# Nanobody mutations against a Uma2 family endonuclease

The target was a Uma2 family endonuclease from a Bryobacterales bacterium.

Target sequence: MVMSSTTLVPVEEYLRYSEKPNCEYKDGVVYPKAMPAKFHSIIQSALLMLLRAQGVRPLPELTVRISATKYLVPDVVVASRFPGPYPTEPVQLCCEILSPEDRLVAMLGKCEEYHAWGVPFCWVIDPVKRTAWEYHSGLEPLRVATDLRAGELAVNLEELFSELDSGPI

Starting nanobody, numbered sequentially along the chain: EVQLVESGGGLVQAGGSLRLSCAASGSISSSNVMRWYRQAPGKQRELVASILSDGRTGYVDSVKGRFTISRDNAENTLYLQMNSLKPEDTAVYYCWDDRGFSLLGPYWGQGTQVTVSS

Computed backbone of the complex, before any changes:
């Protein structure tokens, strides 16, 4: 999908948007998020469940304010606190789950923005290829074989991806 | 509780070297990622270097080729060898351990001051 805008939008106007699906904002440009496919939604749901089982409260699709002119929407976030309606201080984990229209390079670019903001852990998950990466600024993304890790949090990939093979949803 | 204590900072002339140490109160052998950050006065804390449990290292461009991160699991210590120091490297340096990620937030050490005179 090609997204473009030839008209700059003031950030105050962006903050009043109510369009669906969710939109991101970067330096005057409003970007609609890709429509989530079934596999994206299954993995997002499973990830929330698996993280929750470890005693954290992950939130899906929460807008984060990276800077005065950048509002991004990670697929899943984990933080110890969520003051205000949108985080303006770095969360601890941001997860991006690829939709069919997403490219890995673009998601890694979002992860770099999260790291630059101060997020210590970023994950990228591809539900179609059943692959996952830990992003670390200054390194190639670490393709993980068994567990995605963020400190003491760990999500087993076999357990996560098995949800794609479960019976009726 | 994991505690981290930085040491080895000091005043050094431009072009000089320092080796920072970060002593952990417990074993670091299970740490997947350890890092050094720095914070100059009035600026946000920034990443300097990372080391993964498999030995791979990453550096921000401003220190690449001059700084070397290493870890000694037997001594439970993280190191930062800093060579060819510049006045721009002046900051408080903090170590960081991914196992310090708790439900309440990440652990930081107290930091060690590095001052590079021109």
């Amino acid at each position: 999908m090609v997204m473009s805008s030839t008209t700059l939008v003031p950030v105050e106007e962006y903050l009043r948007y109510s369009e669906k699906p969710n939109c991101e904002y970067k330096d005057g440009v409003v970007y609609p998020k890709a429509m989530p496919a079934k596999f994206h939604s299954i993995i997002q749901s499973a990830l929330l469940m698996l993280l929750r089982a470890q005693g954290v409260r992950p939130l899906p699709e929460l807008t984060v304010r990276i800077s005065a002119t950048k509002y991004l929407v990670p697929d899943v976030v984990v933080a110890s606190r969520f003051p205000g309606p949108y985080p303006t201080e770095p969360v601890q984990l941001c997860c991006e789950i690829l939709s069919p229209e997403d490219r890995l390079v673009a998601m890694l670019g979002k992860c770099e923005e999260y790291h630059a903001w101060g997020v210590p852990f970023c994950w990228v998950i591809d539900p179609v290829k059943r692959t996952a990466w830990e992003y670390h600024s200054g390194l190639e993304p670490l393709r993980v074989a068994t567990d995605l890790r963020a400190g003491e949090l760990a999500v087993n990939l076999e357990e996560l991806f098995s949800e794609l093979d479960s019976g009726p949803i | 509780e994991v505690q981290l204590v930085e040491s080895g900072g000091g005043l050094v002339q431009a072009g000089g070297s320092l080796r920072l140490s970060c002593a952990a109160s417990g074993s670091i052998s299970s740490s997947n990622v350890m890092r050094w950050y720095r914070q100059a006065p009035g600026k946000q804390r920034e990443l300097v270097a990372s080391i993964l449990s498999d030995g791979r290292t990453g550096y921000v461009d401003s220190v690449k080729g001059r700084f070397t991160i290493s870890r000694d699991n037997a001594e439970n210590t993280l190191y930062l060898q800093m060579n060819s120091l510049k006045p721009e490297d002046t900051a408080v340096y903090y170590c960081w351990d991914d196992r310090g990620f708790s439900l309440l937030g990440p652990y930081w050490g107290q930091g060690t001051q590095v001052t590079v005179s021109s």

All structures and binding changes described here were computed, and none was measured.

## CDR1 and CDR2

The first round made N32Y in the binder's CDR1, where the asparagine only grazed target E134 and R149. The mutation was predicted to boost binding and became the baseline, the design on which further mutations were made. The tyrosine lay against both residues and hydrogen-bonded to E134, while binder V33 gained contact with target F121. The longer side chain probably bridged a gap that asparagine could not.

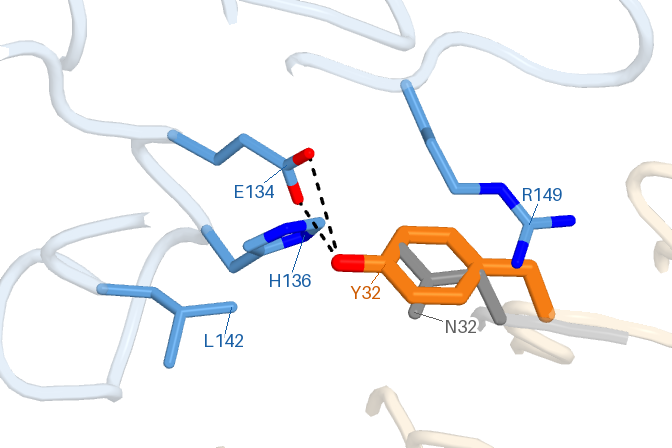
N32Y beside target E134, H136, L142 and R149, with the old side chain gray, the new one orange and target residues blue. Throughout, dashed lines are the polar contacts of just the one model drawn; the text counts only contacts that most of the models share.

Next came G58I in CDR2, at a glycine that brushed target S137, G138 and L139. Predicted binding was greatly diminished, and the baseline stood. No reliable pose emerged, perhaps because this target loop left little room for a side chain.

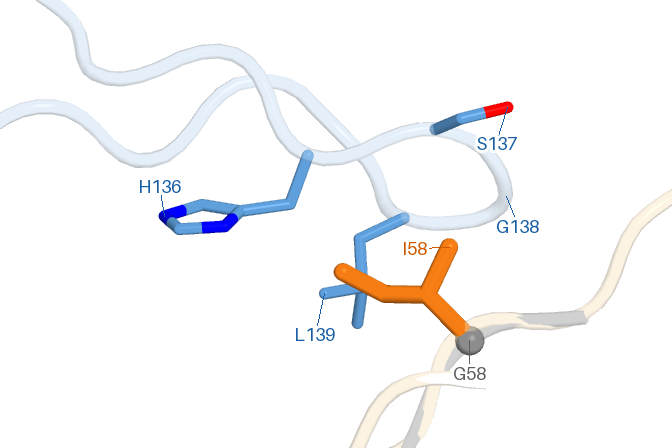
G58I laid onto the earlier design's pose, with target H136, S137, G138 and L139.

G58R put a long, flexible, charged residue beside the same target loop. It too was predicted to diminish binding sharply and was dropped. The complex again could not be placed with confidence, suggesting that the trouble went beyond isoleucine's branching or hydrophobicity.

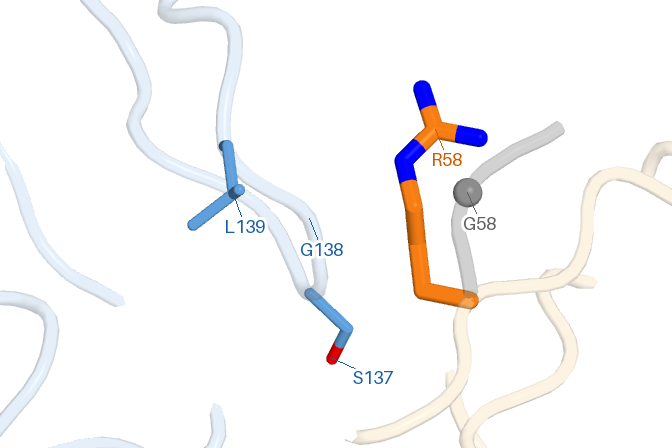
G58R with target S137, G138 and L139.

L52V shortened a CDR2 leucine that rested on target H136 and L139. Modelled binding diminished steeply, so leucine stayed. There was no dependable pose to inspect, but valine may have lacked the reach to cover this patch.

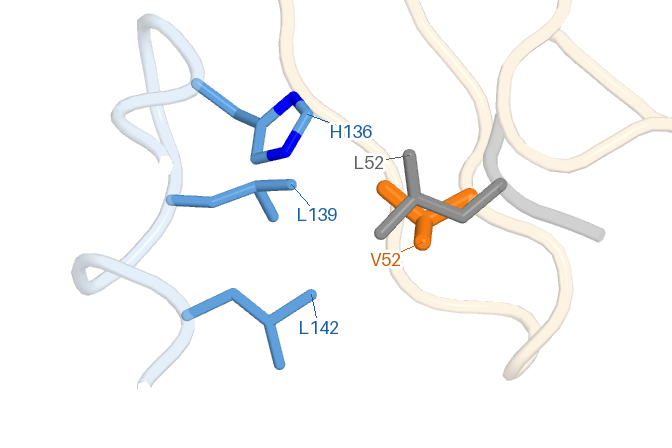
L52V near target H136, L139 and L142.

## CDR3 and the CDR2 flank

In CDR3, S102R replaced a serine that made only glancing contact with target Q92. A large boost in binding was predicted, and R102 joined Y32 in the baseline. The arginine hydrogen-bonded to the backbone of target Q54 and lay across V56 and L153, a site that plausibly suited its polar tip and long aliphatic stem.

Elsewhere, binder Y32 and D98 gained packing with target F121, and the backbone of binder G100 bonded to target E152. Binder R35 lost its hydrogen bond to target H136, and binder L103 let go of target V56 and S80.

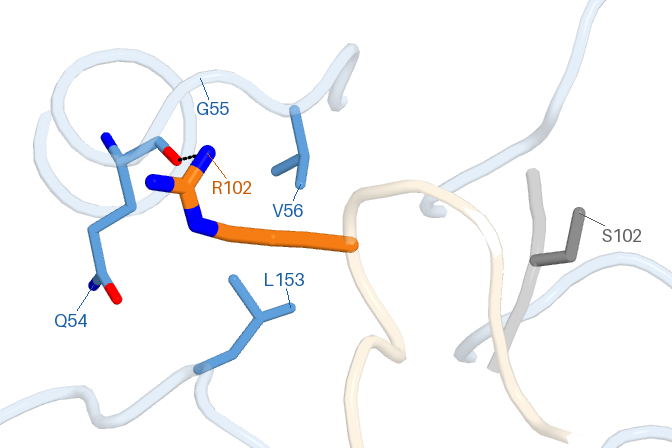
S102R with target Q54, G55, V56 and L153, the old binder laid onto the new pose.

F101Y added a hydroxyl to the neighbouring CDR3 ring, which sat among target Q92, F121, A150, G151 and L153 while its backbone bonded to E152. This was predicted to diminish binding severely and was not kept. The tyrosine held no consistent contact, and binder Y32 came off target F121. The largely nonpolar site probably had neither space nor a partner for the hydroxyl.

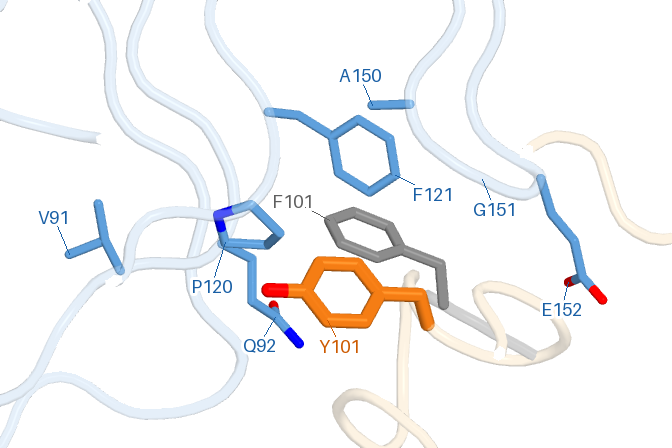
F101Y among target V91, Q92, P120, F121, A150, G151 and E152.

G58W returned to the CDR2 glycine, now just touching target G138 and L139. The prediction was for much diminished binding, and glycine remained. Like isoleucine and arginine, tryptophan gave no trustworthy pose. Either crowding or a need for glycine's backbone freedom could explain all three.

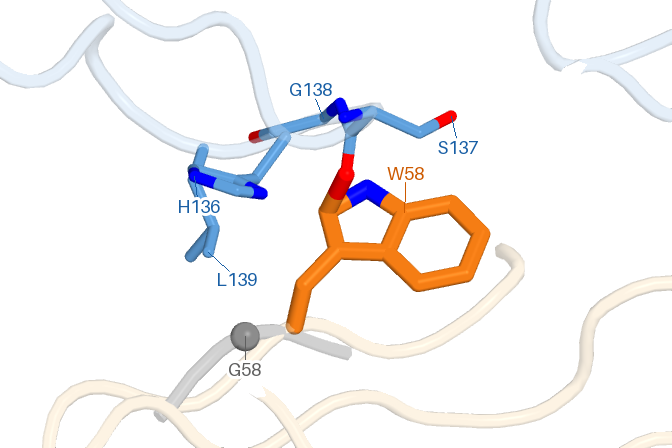
G58W with target H136, S137, G138 and L139.

R56K exchanged one positive residue for another in CDR2, where arginine leaned on target L142. Computed binding diminished greatly, leaving the baseline unchanged. Lysine still reached L142, and the only loss was binder Y32's packing with target F121, so the contacts did not readily explain the size of the effect.

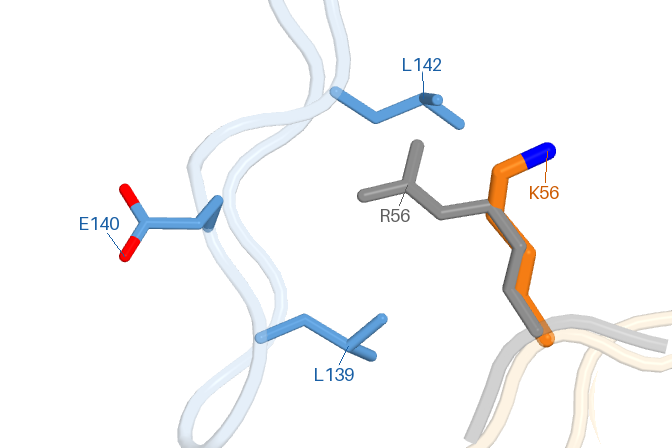
R56K beside target L139, E140 and L142.

The following round made G100Y in CDR3, at a glycine whose backbone hydrogen-bonded to target E152. It was predicted to diminish binding heavily and was set aside. Tyrosine found no lasting contact, binder Y32 and V33 both left target F121, and binder R56 left target L142. Losses so widespread suggested that the ring disturbed the seating of the whole nanobody.

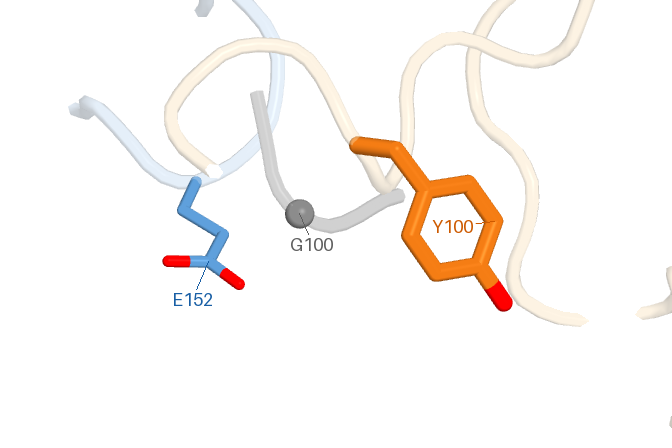
G100Y with target E152.

R56Y put an aromatic ring in place of the CDR2 arginine that touched target L142. Predicted binding was strongly diminished, and arginine was retained. The tyrosine settled on target L139 instead, binder R35 regained its bond to target H136, and binder R102 packed against target Q54. These gains left the outcome unexplained, though arginine's reach or guanidinium group may have mattered.

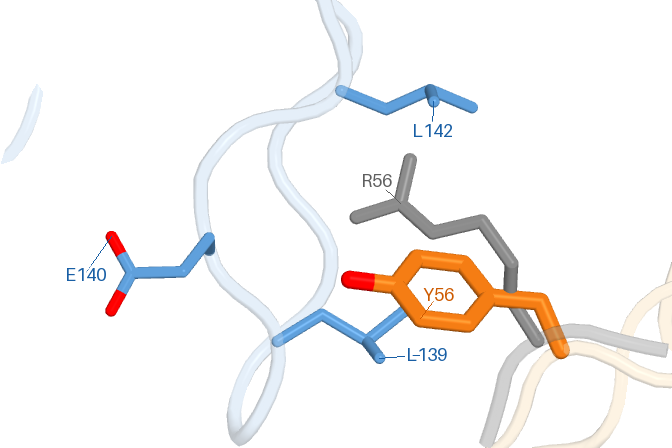
R56Y near target L139, E140 and L142.

## Facing target P120, H136 and L142

R35K altered the CDR1 arginine that hydrogen-bonded to the backbone of target P120. The mutation was predicted to diminish binding and was discarded. Lysine preserved that bond, and binder R102 added packing with target Q54, so the contacts offered no clear cause.

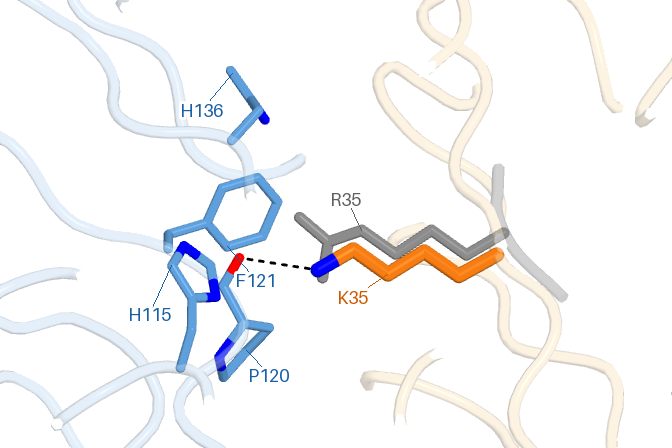
R35K with target H115, P120, F121 and H136.

L52V was then repeated on the baseline containing R102, in which the leucine rested on target H136. Modelled binding diminished again, though less steeply than before, and leucine stayed. Valine merely skimmed target L139, and binder Y32 lost target F121. This fitted the idea that valine was too short to reach the histidine.

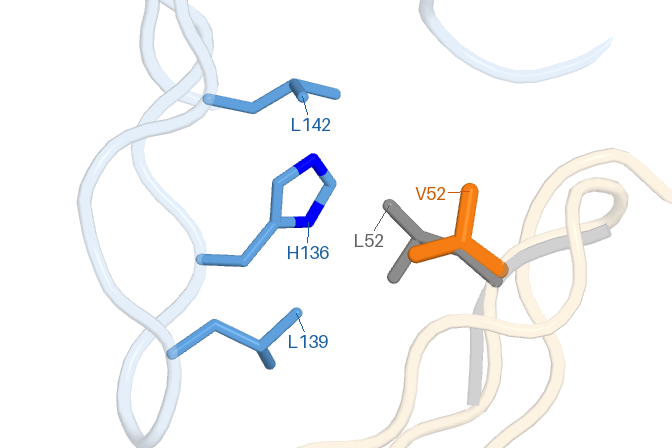
L52V beside target H136, L139 and L142.

With R56H, a small polar ring replaced the CDR2 arginine lying against target L142. Binding was predicted to diminish, so the baseline held. Histidine scarcely reached target L139, and binder Y32 parted from target F121, although the backbone of binder G105 gained a bond to target Q92. Apparently neither a positive charge nor a flat ring alone could stand in for arginine.

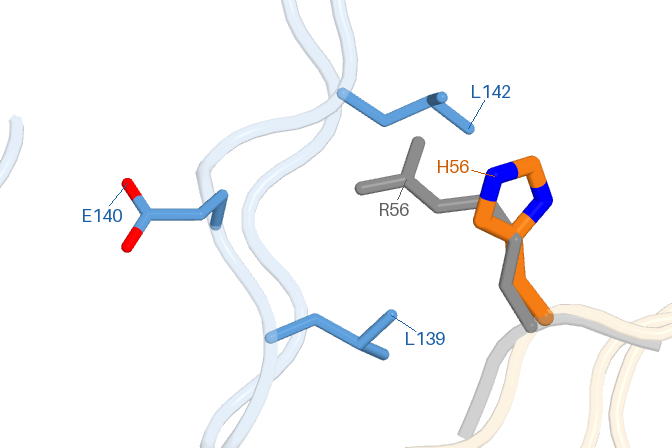
R56H with target L139, E140 and L142.

R35Y brought a ring to the CDR1 position that bonded to the backbone of target P120. It diminished predicted binding by a wide margin and was not carried forward. Tyrosine kept the bond and also pressed against the proline, but binder G100 and F101 lost their backbone bonds to target E152, and binder Y32 lost target F121. The rigid ring may have fitted locally at the expense of CDR3. As with lysine, keeping the P120 bond was not enough.

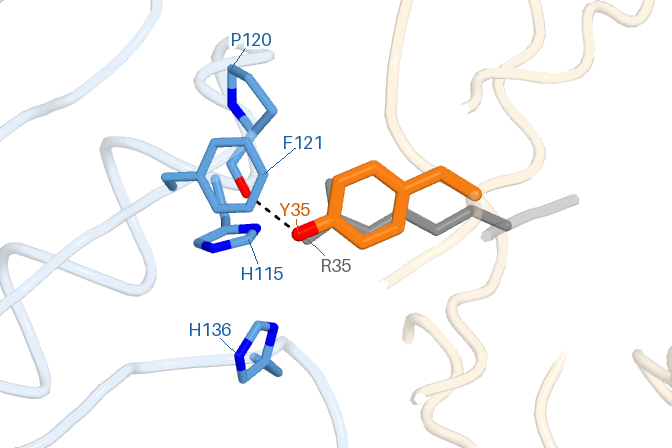
R35Y near target H115, P120, F121 and H136.

## Around target F121, L139 and Q92

D98Y changed a CDR3 aspartate that touched target F121 and G151 and hydrogen-bonded to the latter's backbone. It was predicted to boost binding and entered the baseline alongside Y32 and R102. The pose shifted, with the new ring lying against target Q92, P120 and F121, a surface that probably suited an aromatic group better than a carboxylate.

Binder R35 gained a bond to the backbone of target V119, and binder framework residue Y37 bonded to the backbone of target H115 and touched A116. In exchange, binder Y32 gave up target E134 and R149.

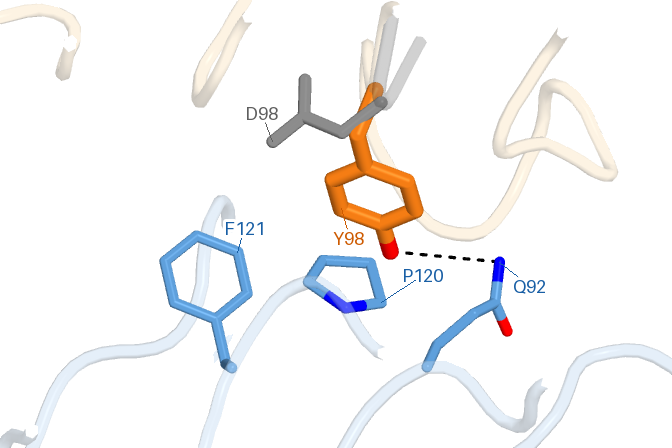
D98Y with target Q92, P120 and F121, the old binder laid onto the new pose.

T57A trimmed a CDR2 threonine in marginal contact with target L139. Predicted binding was essentially unchanged, and the baseline kept threonine. Alanine grazed the same residue, while binder R56 lost the packing it had by then formed with target L139. The threonine side chain seemed to contribute little.

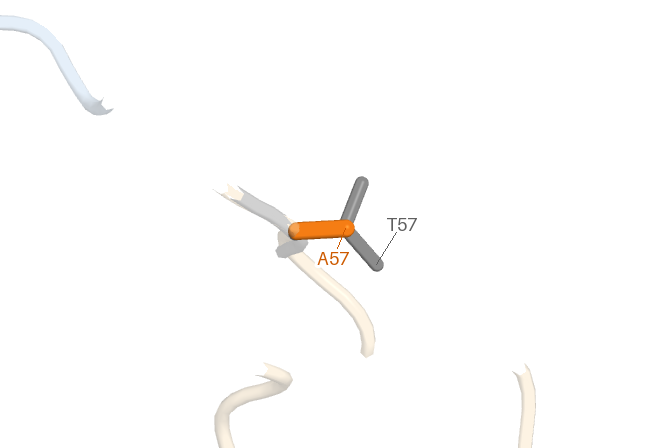
T57A, with no target residue close enough to be drawn.

V33Y enlarged a CDR1 valine that sat against target F121. Computed binding diminished, and valine was kept. The tyrosine contacted target P120, F121 and H136 and hydrogen-bonded to the histidine. Binder R35 also bonded to target H115, and binder R45 to the backbone of target W117. However, binder Y32 lost target F121, so the adjacent rings may have competed for space.

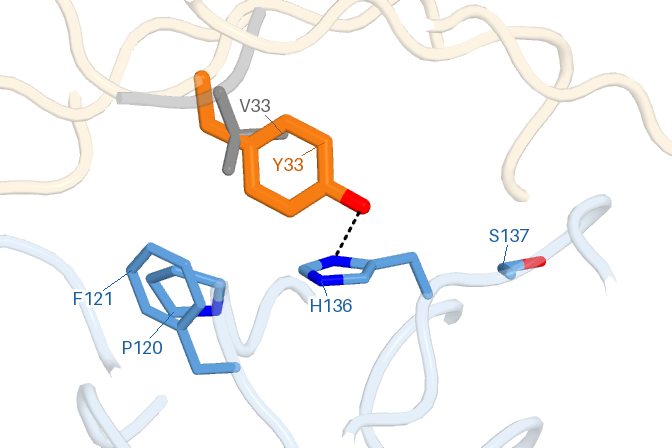
V33Y among target P120, F121, H136 and S137.

F101M replaced the CDR3 ring, which in the shifted pose touched target V56, V78, A79, S80 and Q92 while its backbone bonded to S80 and E152. The mutation was predicted to leave binding about level, and phenylalanine stayed. Methionine preserved both backbone bonds and most of the packing, trading target V56 for E152. A flexible hydrophobic chain apparently served this site about as well as the ring.

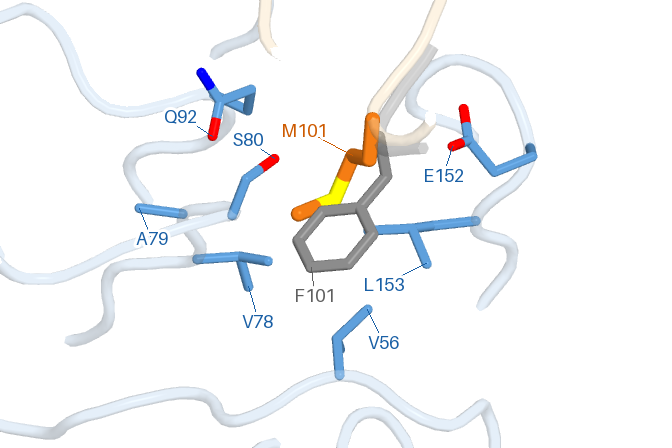
F101M with target V56, V78, A79, S80, Q92, E152 and L153.

## The whole interface

The best design combined N32Y, S102R and D98Y. Together they were predicted to boost binding greatly over the starting nanobody, with a confidently modelled interface.

Final sequence: EVQLVESGGGLVQAGGSLRLSCAASGSISSSYVMRWYRQAPGKQRELVASILSDGRTGYVDSVKGRFTISRDNAENTLYLQMNSLKPEDTAVYYCWDYRGFRLLGPYWGQGTQVTVSS

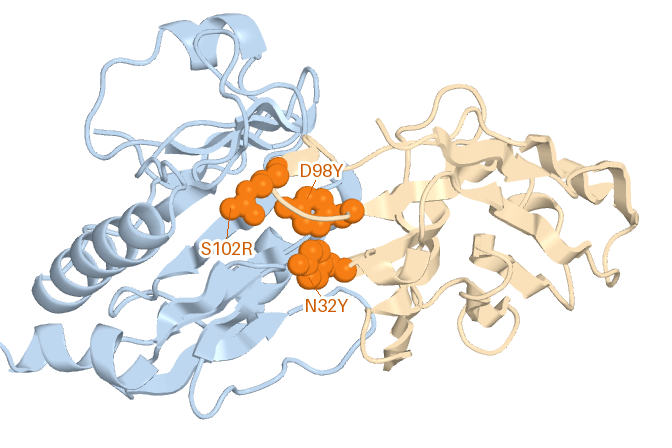
The whole final complex, with the target pale blue, the binder pale orange and side chains that differ from the start as orange spheres.

The predictions favored a binder that covered the surface around target P120 and F121 with aromatic side chains at 32, 96 and 98 and a compact valine at 33. Binder position 101 called for a sizeable hydrophobic residue, phenylalanine or methionine, with its backbone bonded to target S80 and E152. Binder R35 and Y37 supplied hydrogen bonds to the target backbone, and binder Q44 and G105 bonded to target S67 and Q92, respectively. In CDR2, leucine at 52 and arginine at 56 were preferred, covering target H136 and L139. Arginine was strongly favored over serine at binder position 102, although it was not among the main contacts after the pose shifted.

The predictions disfavored bulky replacements for binder G58 and G100, tyrosine at 33 or 101, valine at 52, and every substitute tried for R35 and R56, even lysine. Extra local contacts did not ensure better predicted binding, and many of the disfavored mutations separated binder Y32 from target F121.